Mutating an antibody Fv against a HicA family toxin

The starting design is an antibody Fv, with a heavy chain (HC) and a light chain (LC), that sits mainly on the strands of a bacterial HicA family toxin from a type II toxin-antitoxin system. Every structure and outcome here is a computed prediction, untested by experiment.

Target sequence: MPWCESSPVARGKLRVLSGQEVCLILERHGFRRLRQRGSHIVMQGVSPAGKTTTVPVPNHKELRTGTLLSIIRQSGVPRSEFEERPRRVEYRGEVPLRR

Starting design: VH: QVQLVQSGAEVQKPGASVKVSCKASGYTFTGNLINWVRQATGQGLEWMGWMRIDYGPTGYAQKFQGRVTLTRNTSISTAYMELTSLRSEDTAVYYCATYDFGNKRSGWVFAYWGQGTLVTVSS VL: DIQLTQSPSSLSASVGDSVTITCRASQGIDDDLAWYQQRPGKVPEVLIYAADKLQSGVPSRFSGSGSGTDFTLTISSLQPEDVATYYCQKYDPISSTFGQGTRLEIK

This is the structural model for those sequences.
């Protein structure tokens, strides 16, 4: 039997992302690169609550899943921005909705 | 190209209010801020406050708290600064300013400025 | 609140000179400092960000240095078009401060 999919929030599979790719996603949501400290890029934005939010992003070619989840939580950027798009299926009708 | 175009010059009497507009084009709104800076004739730059353009959060420099209100109309890509209880020392050029879209290296520097709006307060 | 104090308030120099303008923060601000040039009748323009990084399109005769509380802007080989007022700025997305400015004139 497949796992229960009764989660109240639909969740897609997280993408395999580099630190640079994560920074690009954060920048689309108003974060800006402040500086680099060692192997980390310090990203900073203003939350919807009006507070400064600082998120260190490892400058690695591939981030571990736990690291990515931590960045999503700290940044407040919707998880959907970091998820794989559903595979495109050839179909008569409309194109699948992009997330 | 980001452009910030401000409303025209204003003349006001002491005790009145003024509302300056700043229309943005070529600007991505998600998470971005608009800042307001003024400059009295022959004087330095004075930061007044910020507004996050996509949501309502705003902040004000302590000096202007209670007299400045920042608002926006996203349907026409326009930010507003209203200053109340005007005094002669409020005579200044008022600027809107924002960050370079897509320039990761610049941090929070004001890369784009409106042309300025002269507000004259005279009795 | 962080205060930025520039020195000198004004200066006069000749074409070809090297000039230095200083900016002192009342408390440490890392390298969160920018320098702006405002030519007469113009809007301010960024010269330097992150204390020592040259903004794109700015001539290399402009340079910045410093961190923490003490910062400098240096203009080497001064040109006639460098007549302007120069401002330092401590930048922060929700709280910003400018120095009082340094007016540069050419003799």
């Amino acid at each position: 039997m497949p796992w229960c999919e009764s989660s109240p929030v639909a969740r897609g599979k997280l993408r395999v992302l580099s630190g640079q790719e994560v920074c690009l996603i954060l920048e689309r949501h108003g974060f800006r690169r402040l500086r680099q400290r060692g192997s980390h890029i310090v990203m900073q934005g203003v939350s919807p609550a009006g507070k400064t939010t600082t998120v260190p992003v490892p400058n690695h070619k591939e981030l571990r899943t736990g690291t990515l989840l931590s960045i999503i939580r700290q940044s407040g950027v919707p998880r959907s921005e970091f998820e794989e798009r559903p595979r495109r299926v050839e179909y008569r009708g409309e194109v699948p909705l992009r997330r | 190209q980001v452009q910030l175009v401000q409303s025209g010059a204003e003349v006001q009497k002491p005790g009145a209010s003024v509302k300056v507009s700043c229309k943005a084009s070529g600007y991505t709104f998600t998470g971005n801020l608009i800042n307001w800076v003024r400059q009295a004739t022959g004087q330095g730059l004075e930061w007044m406050g910020w507004m996050r353009i996509d949501y309502g959060p705003t902040g004000y420099a302590q000096k202007f708290q209670g007299r400045v209100t920042l608002t926006r109309n996203t349907s026409i890509s326009t930010a507003y600064m209203e200053l109340t209880s005007l005094r002669s020392e409020d005579t200044a050029v008022y600027y809107c300013a924002t960050y370079d879209f897509g320039n990761k290296r610049s941090g929070w520097v004001f890369a784009y400025w409106g042309q300025g709006t002269l507000v004259t307060v005279s009795s | 609140d962080i205060q930025l104090t520039q020195s000198p308030s004004s200066l006069s120099a000749s074409v070809g000179d090297s000039v230095t303008i200083t900016c002192r923060a009342s408390q440490g601000i890392d390298d969160d400092l920018a320098w702006y040039q405002q030519r007469p009748g113009k809007v301010p323009e960024v010269l330097i960000y992150a204390a020592d990084k040259l903004q794109s399109g700015v001539p290399s005769r402009f340079s910045g240095s410093g961190s923490g509380t003490d910062f400098t802007l240096t203009i080497s080989s001064l040109q006639p078009e460098d007549v302007a007022t120069y401002y330092c700025q401590k930048y922060d997305p929700i709280s910003s401060t400018f120095g009082q400015g340094t007016r540069l004139e050419i003799k």

Residues are numbered sequentially along each chain, without an antibody numbering scheme. HC L33, HC W50, LC P93 and LC I94 gather around target V46, while CDR-H2 covers the loop at target P48. CDR-H3 lies against target R32 and Q44. In CDR-L1, LC D30, D31 and D32 form salt bridges with target R35 and R37. Each variant is compared with the working design, meaning the best one so far.

1. Problem: HC N32, in CDR-H1, only grazes target G30. Does N32M make a better binder in the prediction? Solution: No, it is about the same, so N32 stays. The methionine finds no steady partner. Elsewhere, HC K104 and S106 gain hydrogen bonds to target R33 and R32 respectively, and LC D30 pairs with target R35, but these additions bring no clear benefit.

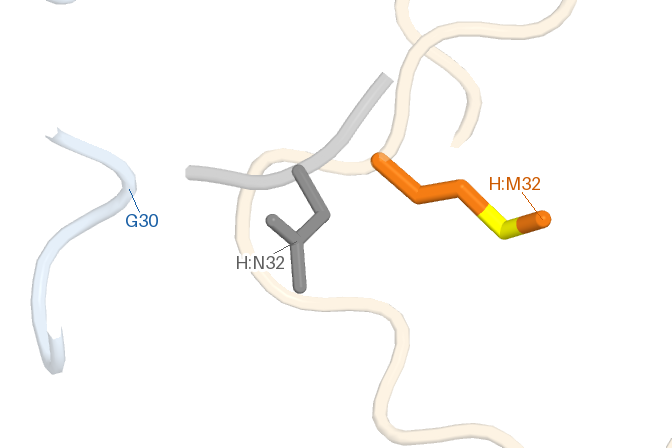
HC N32M near target G30, with the old side chain in gray, the new one in orange and the target in blue. Here and below, any dashes link polar atoms that lie close in one sampled model; the text counts only contacts that most of the models share.

2. Problem: HC L33, in CDR-H1, packs against target V46. Is the L33F variant predicted to be the better binder? Solution: Yes, far better, and it becomes the working design. F33 still rests on target V46, and LC I94 now also reaches target T52. The larger ring probably fills the space beside the valine more completely, seating the whole hydrophobic cluster more snugly.

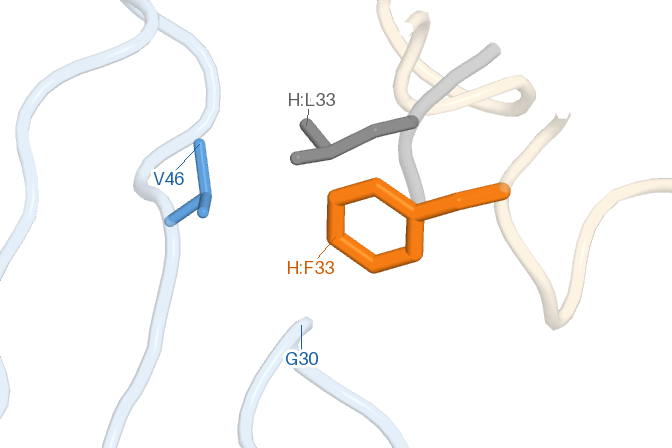
HC L33F with target G30 and V46.

3. Problem: LC I94, in CDR-L3, lies against target V46 and T52. Compared with the working design, does I94A improve predicted binding? Solution: No, it declines sharply, and I94 stays. The variant has no reliable placement on the target, so its contacts cannot be read. Alanine is probably too short to supply the close nonpolar fit that isoleucine provides.

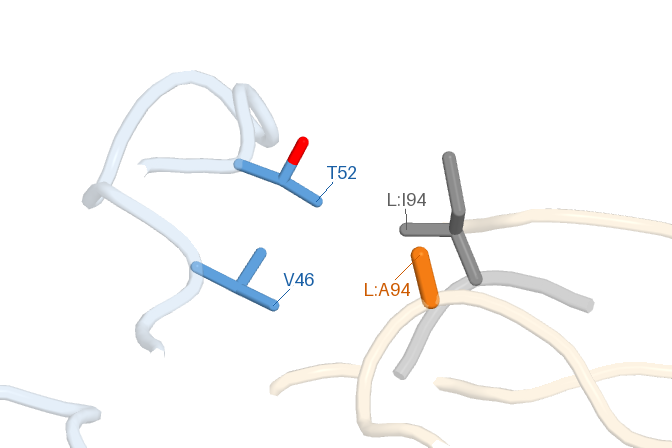
LC I94A overlaid on the earlier design's pose, with target V46 and T52.

4. Problem: HC G102, in CDR-H3, brushes target E27 on a helix. Were the binder to carry G102V, how would it fare? Solution: Likely far worse, so the glycine remains. No convincing complex emerges. Glycine takes little room and permits backbone angles that a branched valine resists, so the mutation may distort the loop or crowd the helix.

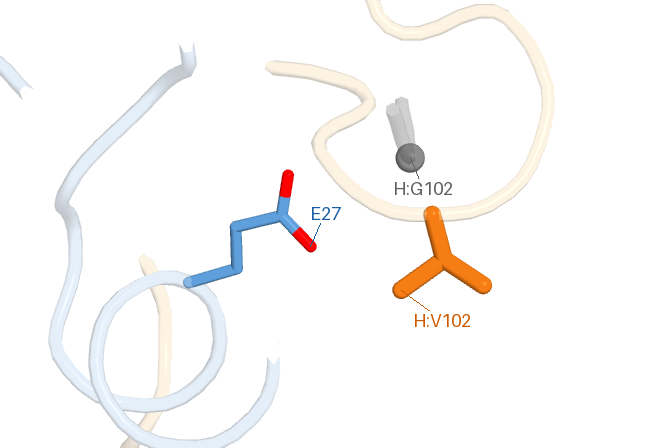
HC G102V beside target E27.

5. Problem: HC P57, in CDR-H2, rests on target P48 and G50. Does P57T make a better binder in the prediction? Solution: Yes, it does, and T57 joins the working design. Threonine gives up target G50 but still packs against target P48 and adds a hydrogen bond to its backbone. Proline cannot donate a hydrogen bond, so a small residue that both packs and donates plausibly suits this loop better.

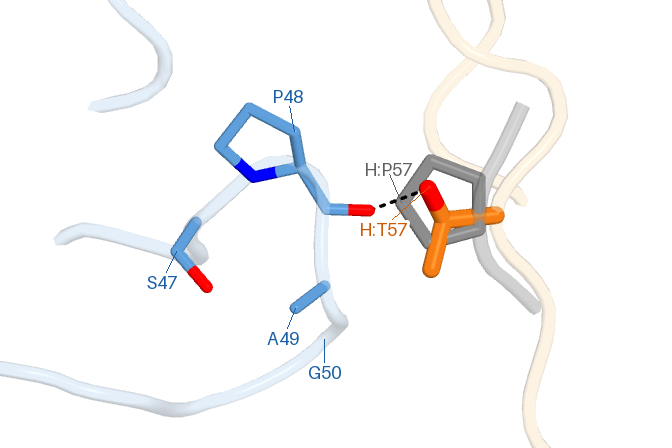
HC P57T with target S47, P48, A49 and G50.

6. Problem: HC D100, in CDR-H3, contacts target R32 through a backbone hydrogen bond. Is the D100N variant predicted to be the better binder? Solution: No, it is predicted worse, and D100 is kept. Asparagine makes the same bond, so the contacts do not explain the drop. A negative charge may be useful near this arginine-rich strand, even without a salt bridge.

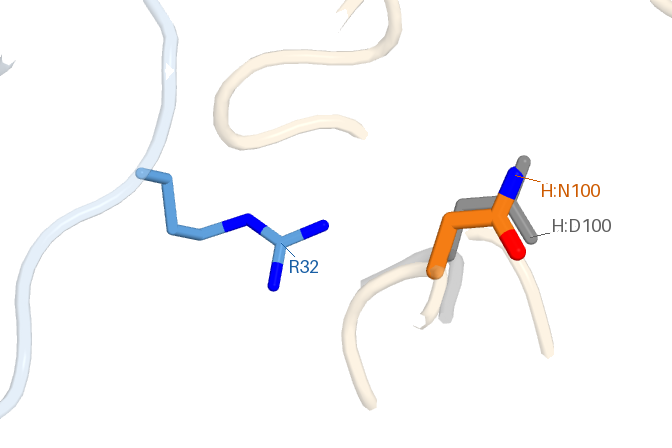
HC D100N beside target R32.

7. Problem: HC G31, in CDR-H1, has no steady contact with the target. Compared with the working design, does G31Y improve predicted binding? Solution: Yes, it improves, and Y31 is carried forward. The tyrosine packs against target R28 and makes a backbone hydrogen bond to target R32. HC N32 now bonds to target R32 as well, HC R52 meets target G30, and HC G102 gains a backbone hydrogen bond to target E27. In exchange, HC Y99 and G107 loosen their hold on target R32, and HC W108 leaves target G45. Aromatic rings lie well against arginine, and extending the interface onto the helix seems to outweigh the losses.

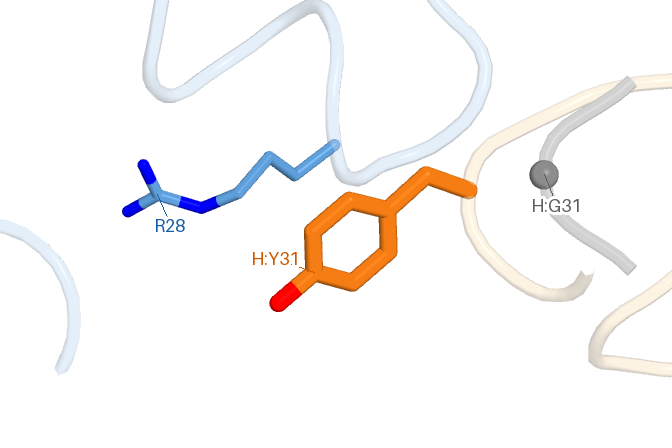
HC G31Y with target R28.

8. Problem: HC Y99, in CDR-H3, now makes only light contact with target R32. Were the binder to carry Y99A, how would it fare? Solution: Likely far worse, so Y99 stays. The variant cannot be placed on the target with confidence. Such a faint contact hardly accounts for so large a loss; the ring may instead brace CDR-H3 from within the antibody.

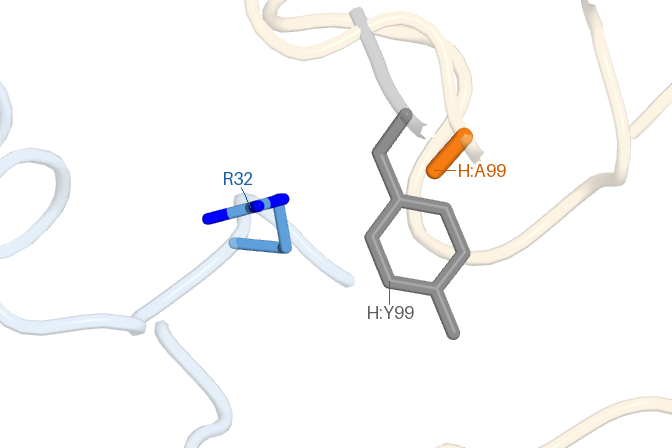
HC Y99A near target R32.

9. Problem: HC R105, in CDR-H3, just skims target R33. Does R105I make a better binder in the prediction? Solution: No, it is essentially no different, and R105 remains. Isoleucine packs against target R33 and R35, HC S106 pairs backbone to backbone with target R33, and HC W108 regains target G45. However, HC G102 loses its bond to target E27. The loop appears to trade contact with the helix for contact with the strand.

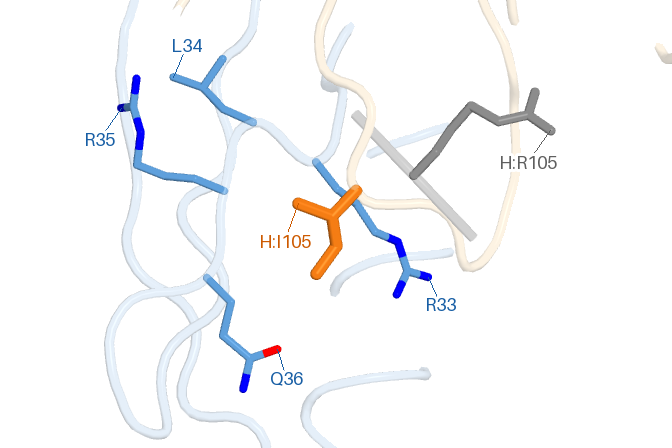
HC R105I with target R33, L34, R35 and Q36.

10. Problem: HC Y55, in CDR-H2, lies against target P48. Is the Y55N variant predicted to be the better binder? Solution: No, it is predicted far worse, and the tyrosine is retained. The modelling yields no dependable binding position. Proline stacks well on an aromatic face, and a small polar asparagine probably cannot replace that surface.

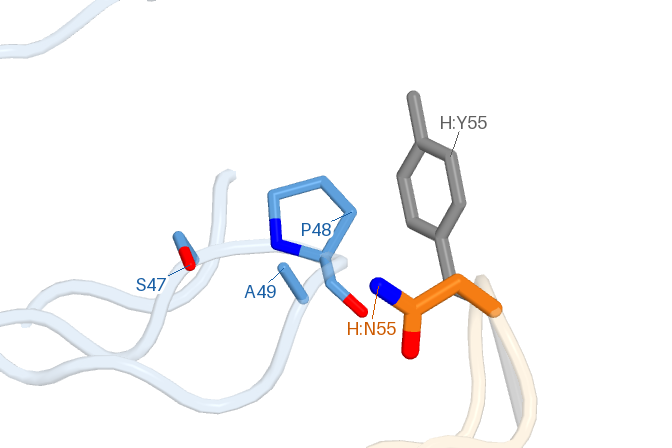
HC Y55N overlaid on the earlier design's pose, with target S47, P48 and A49.

11. Problem: HC W108, in CDR-H3, packs against target R32 and Q44 and hydrogen bonds to the latter. Compared with the working design, does W108Y improve predicted binding? Solution: No, it falls steeply, so W108 stays. The tyrosine instead rests on target G30 and bonds to its backbone, abandoning the old partners. Being aromatic is apparently not enough: the broad indole and the position of its NH seem matched to this site.

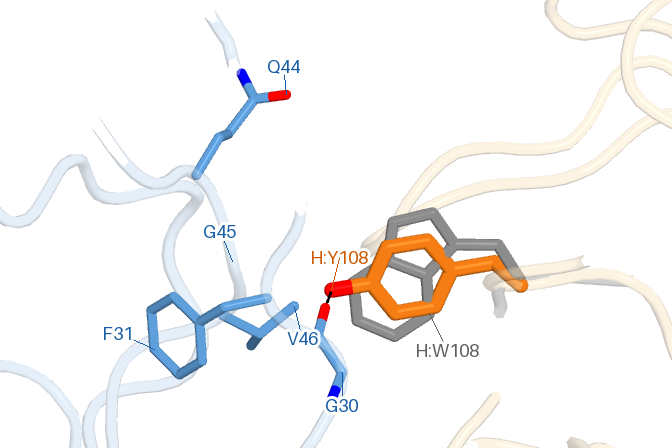
HC W108Y, with the old binder overlaid on the new pose, among target G30, F31, Q44, G45 and V46.

12. Problem: HC N103, in CDR-H3, hydrogen bonds to target Q20 on the helix. Were the binder to carry N103D, how would it fare? Solution: Likely on par with the working design, which keeps N103. Aspartate loses that bond and merely grazes target L24. HC W108 picks up target G45, while HC R52 loses target G30 and HC G102 its bond to target E27. The bond to target Q20 therefore looks dispensable.

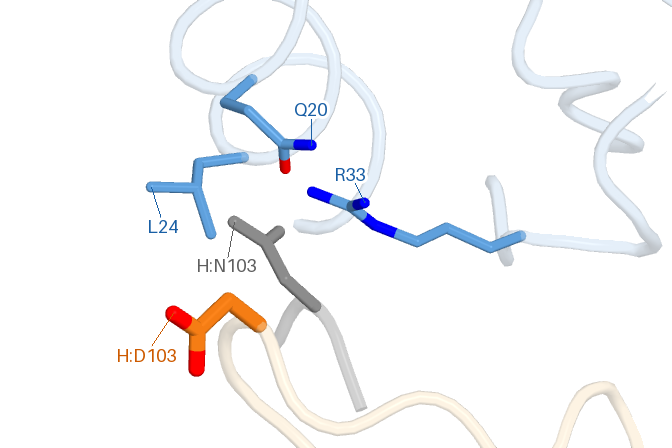
HC N103D with target Q20, L24 and R33.

13. Problem: LC I94 still sits against target V46 and T52. Does I94Y make a better binder in the prediction? Solution: No, a far worse one, and I94 is kept. No trustworthy pose is found. Since alanine also does badly here, the site probably calls for a medium-sized hydrophobic side chain, with alanine leaving a gap and tyrosine overfilling it.

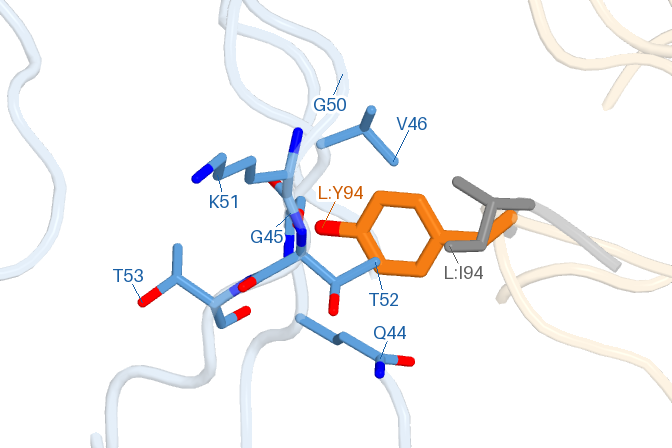
LC I94Y overlaid on the earlier design's pose, with target Q44 to V46 and G50 to T53.

14. Problem: LC P93, in CDR-L3, nestles against target Q44 and V46. Is the P93D variant predicted to be the better binder? Solution: No, it is predicted far worse, so P93 remains. Where this variant would sit is uncertain. Aspartate would put a charge beside a hydrophobic valine and remove proline's constraint on the loop, and either change could be responsible.

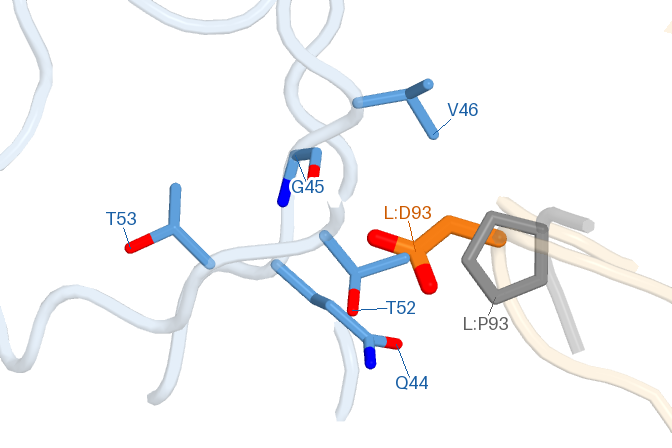
LC P93D overlaid on the earlier design's pose, with target Q44, G45, V46, T52 and T53.

15. Problem: HC F101, in CDR-H3, has only a glancing contact with target E27. Compared with the working design, does F101N improve predicted binding? Solution: No, it is on a par, and F101 stays. Asparagine brushes target R32, and HC Y99 packs against that arginine again. HC Y31 and N32 lose their bonds to target R32, and HC G102 its bond to target E27. The phenyl ring seems to add little, and the contacts around target R32 appear able to rearrange at little cost.

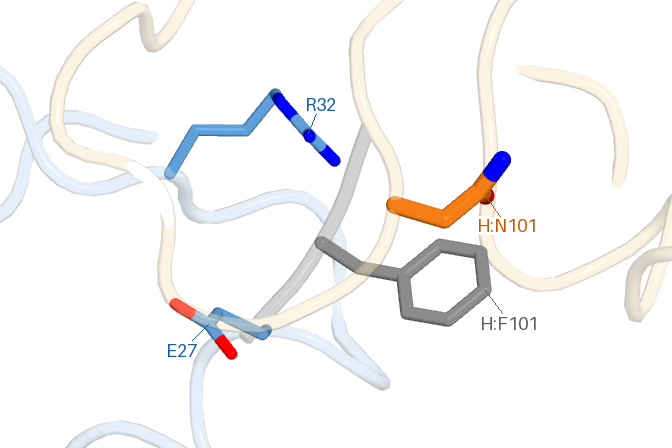
HC F101N with target E27 and R32.

16. Problem: HC R105 remains in faint contact with target R33. Were the binder to carry R105V, how would it fare? Solution: Likely about the same, so the working design is unchanged. Like isoleucine, valine packs against target R33 and R35. Again HC S106 bonds to the target R33 backbone and HC W108 reaches target G45, while HC G102 lets go of target E27. Both branched residues seem to make the same even trade.

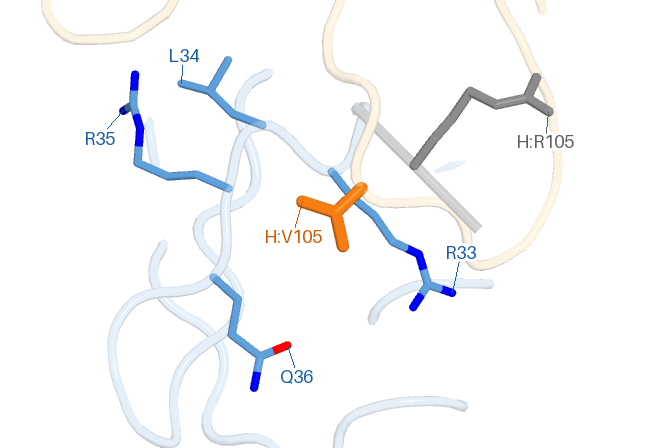
HC R105V with target R33, L34, R35 and Q36.

The best design overall carries HC L33F, P57T and G31Y. It is predicted to bind far better than the starting design, with a confidently modelled interface.

Final design: VH: QVQLVQSGAEVQKPGASVKVSCKASGYTFTYNFINWVRQATGQGLEWMGWMRIDYGTTGYAQKFQGRVTLTRNTSISTAYMELTSLRSEDTAVYYCATYDFGNKRSGWVFAYWGQGTLVTVSS VL: DIQLTQSPSSLSASVGDSVTITCRASQGIDDDLAWYQQRPGKVPEVLIYAADKLQSGVPSRFSGSGSGTDFTLTISSLQPEDVATYYCQKYDPISSTFGQGTRLEIK

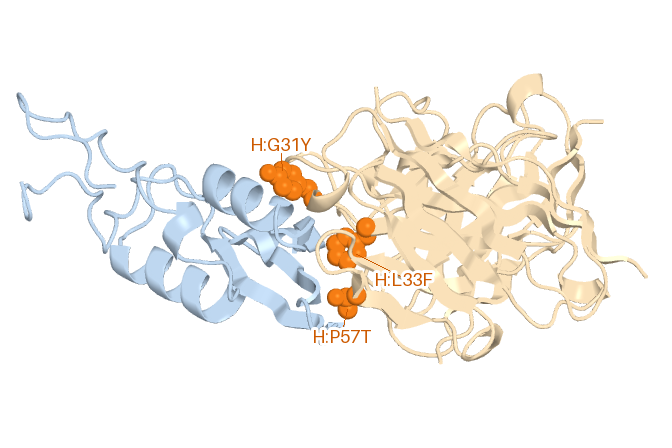
The final complex, with the target in pale blue, the binder in pale orange and side chains that differ from the start as orange spheres.

What does this target want from a binder? The predictions favor a closely fitted nonpolar cluster around target V46: phenylalanine at HC 33, proline at LC 93 and isoleucine at LC 94. At target P48 they favor an aromatic ring at HC 55 and a small hydrogen-bond donor, threonine, at HC 57. Tryptophan at HC 108 suits target R32 and Q44, and tyrosine at HC 31 suits target R28. HC W50, HC R52 and the CDR-L1 aspartates facing target R35 and R37 also contribute contacts, though no variant tests them.

Within CDR-H3, the predictions favor keeping HC Y99, D100 and G102, even where direct contact is modest. HC 101, 103 and 105 tolerate the substitutions tried without gaining from them, as does HC 32 in the starting design. They argue against shrinking or enlarging LC I94, putting a charge at LC 93, neutralizing HC D100, placing a branched side chain at HC 102, or swapping HC Y55, Y99 or W108 for something smaller.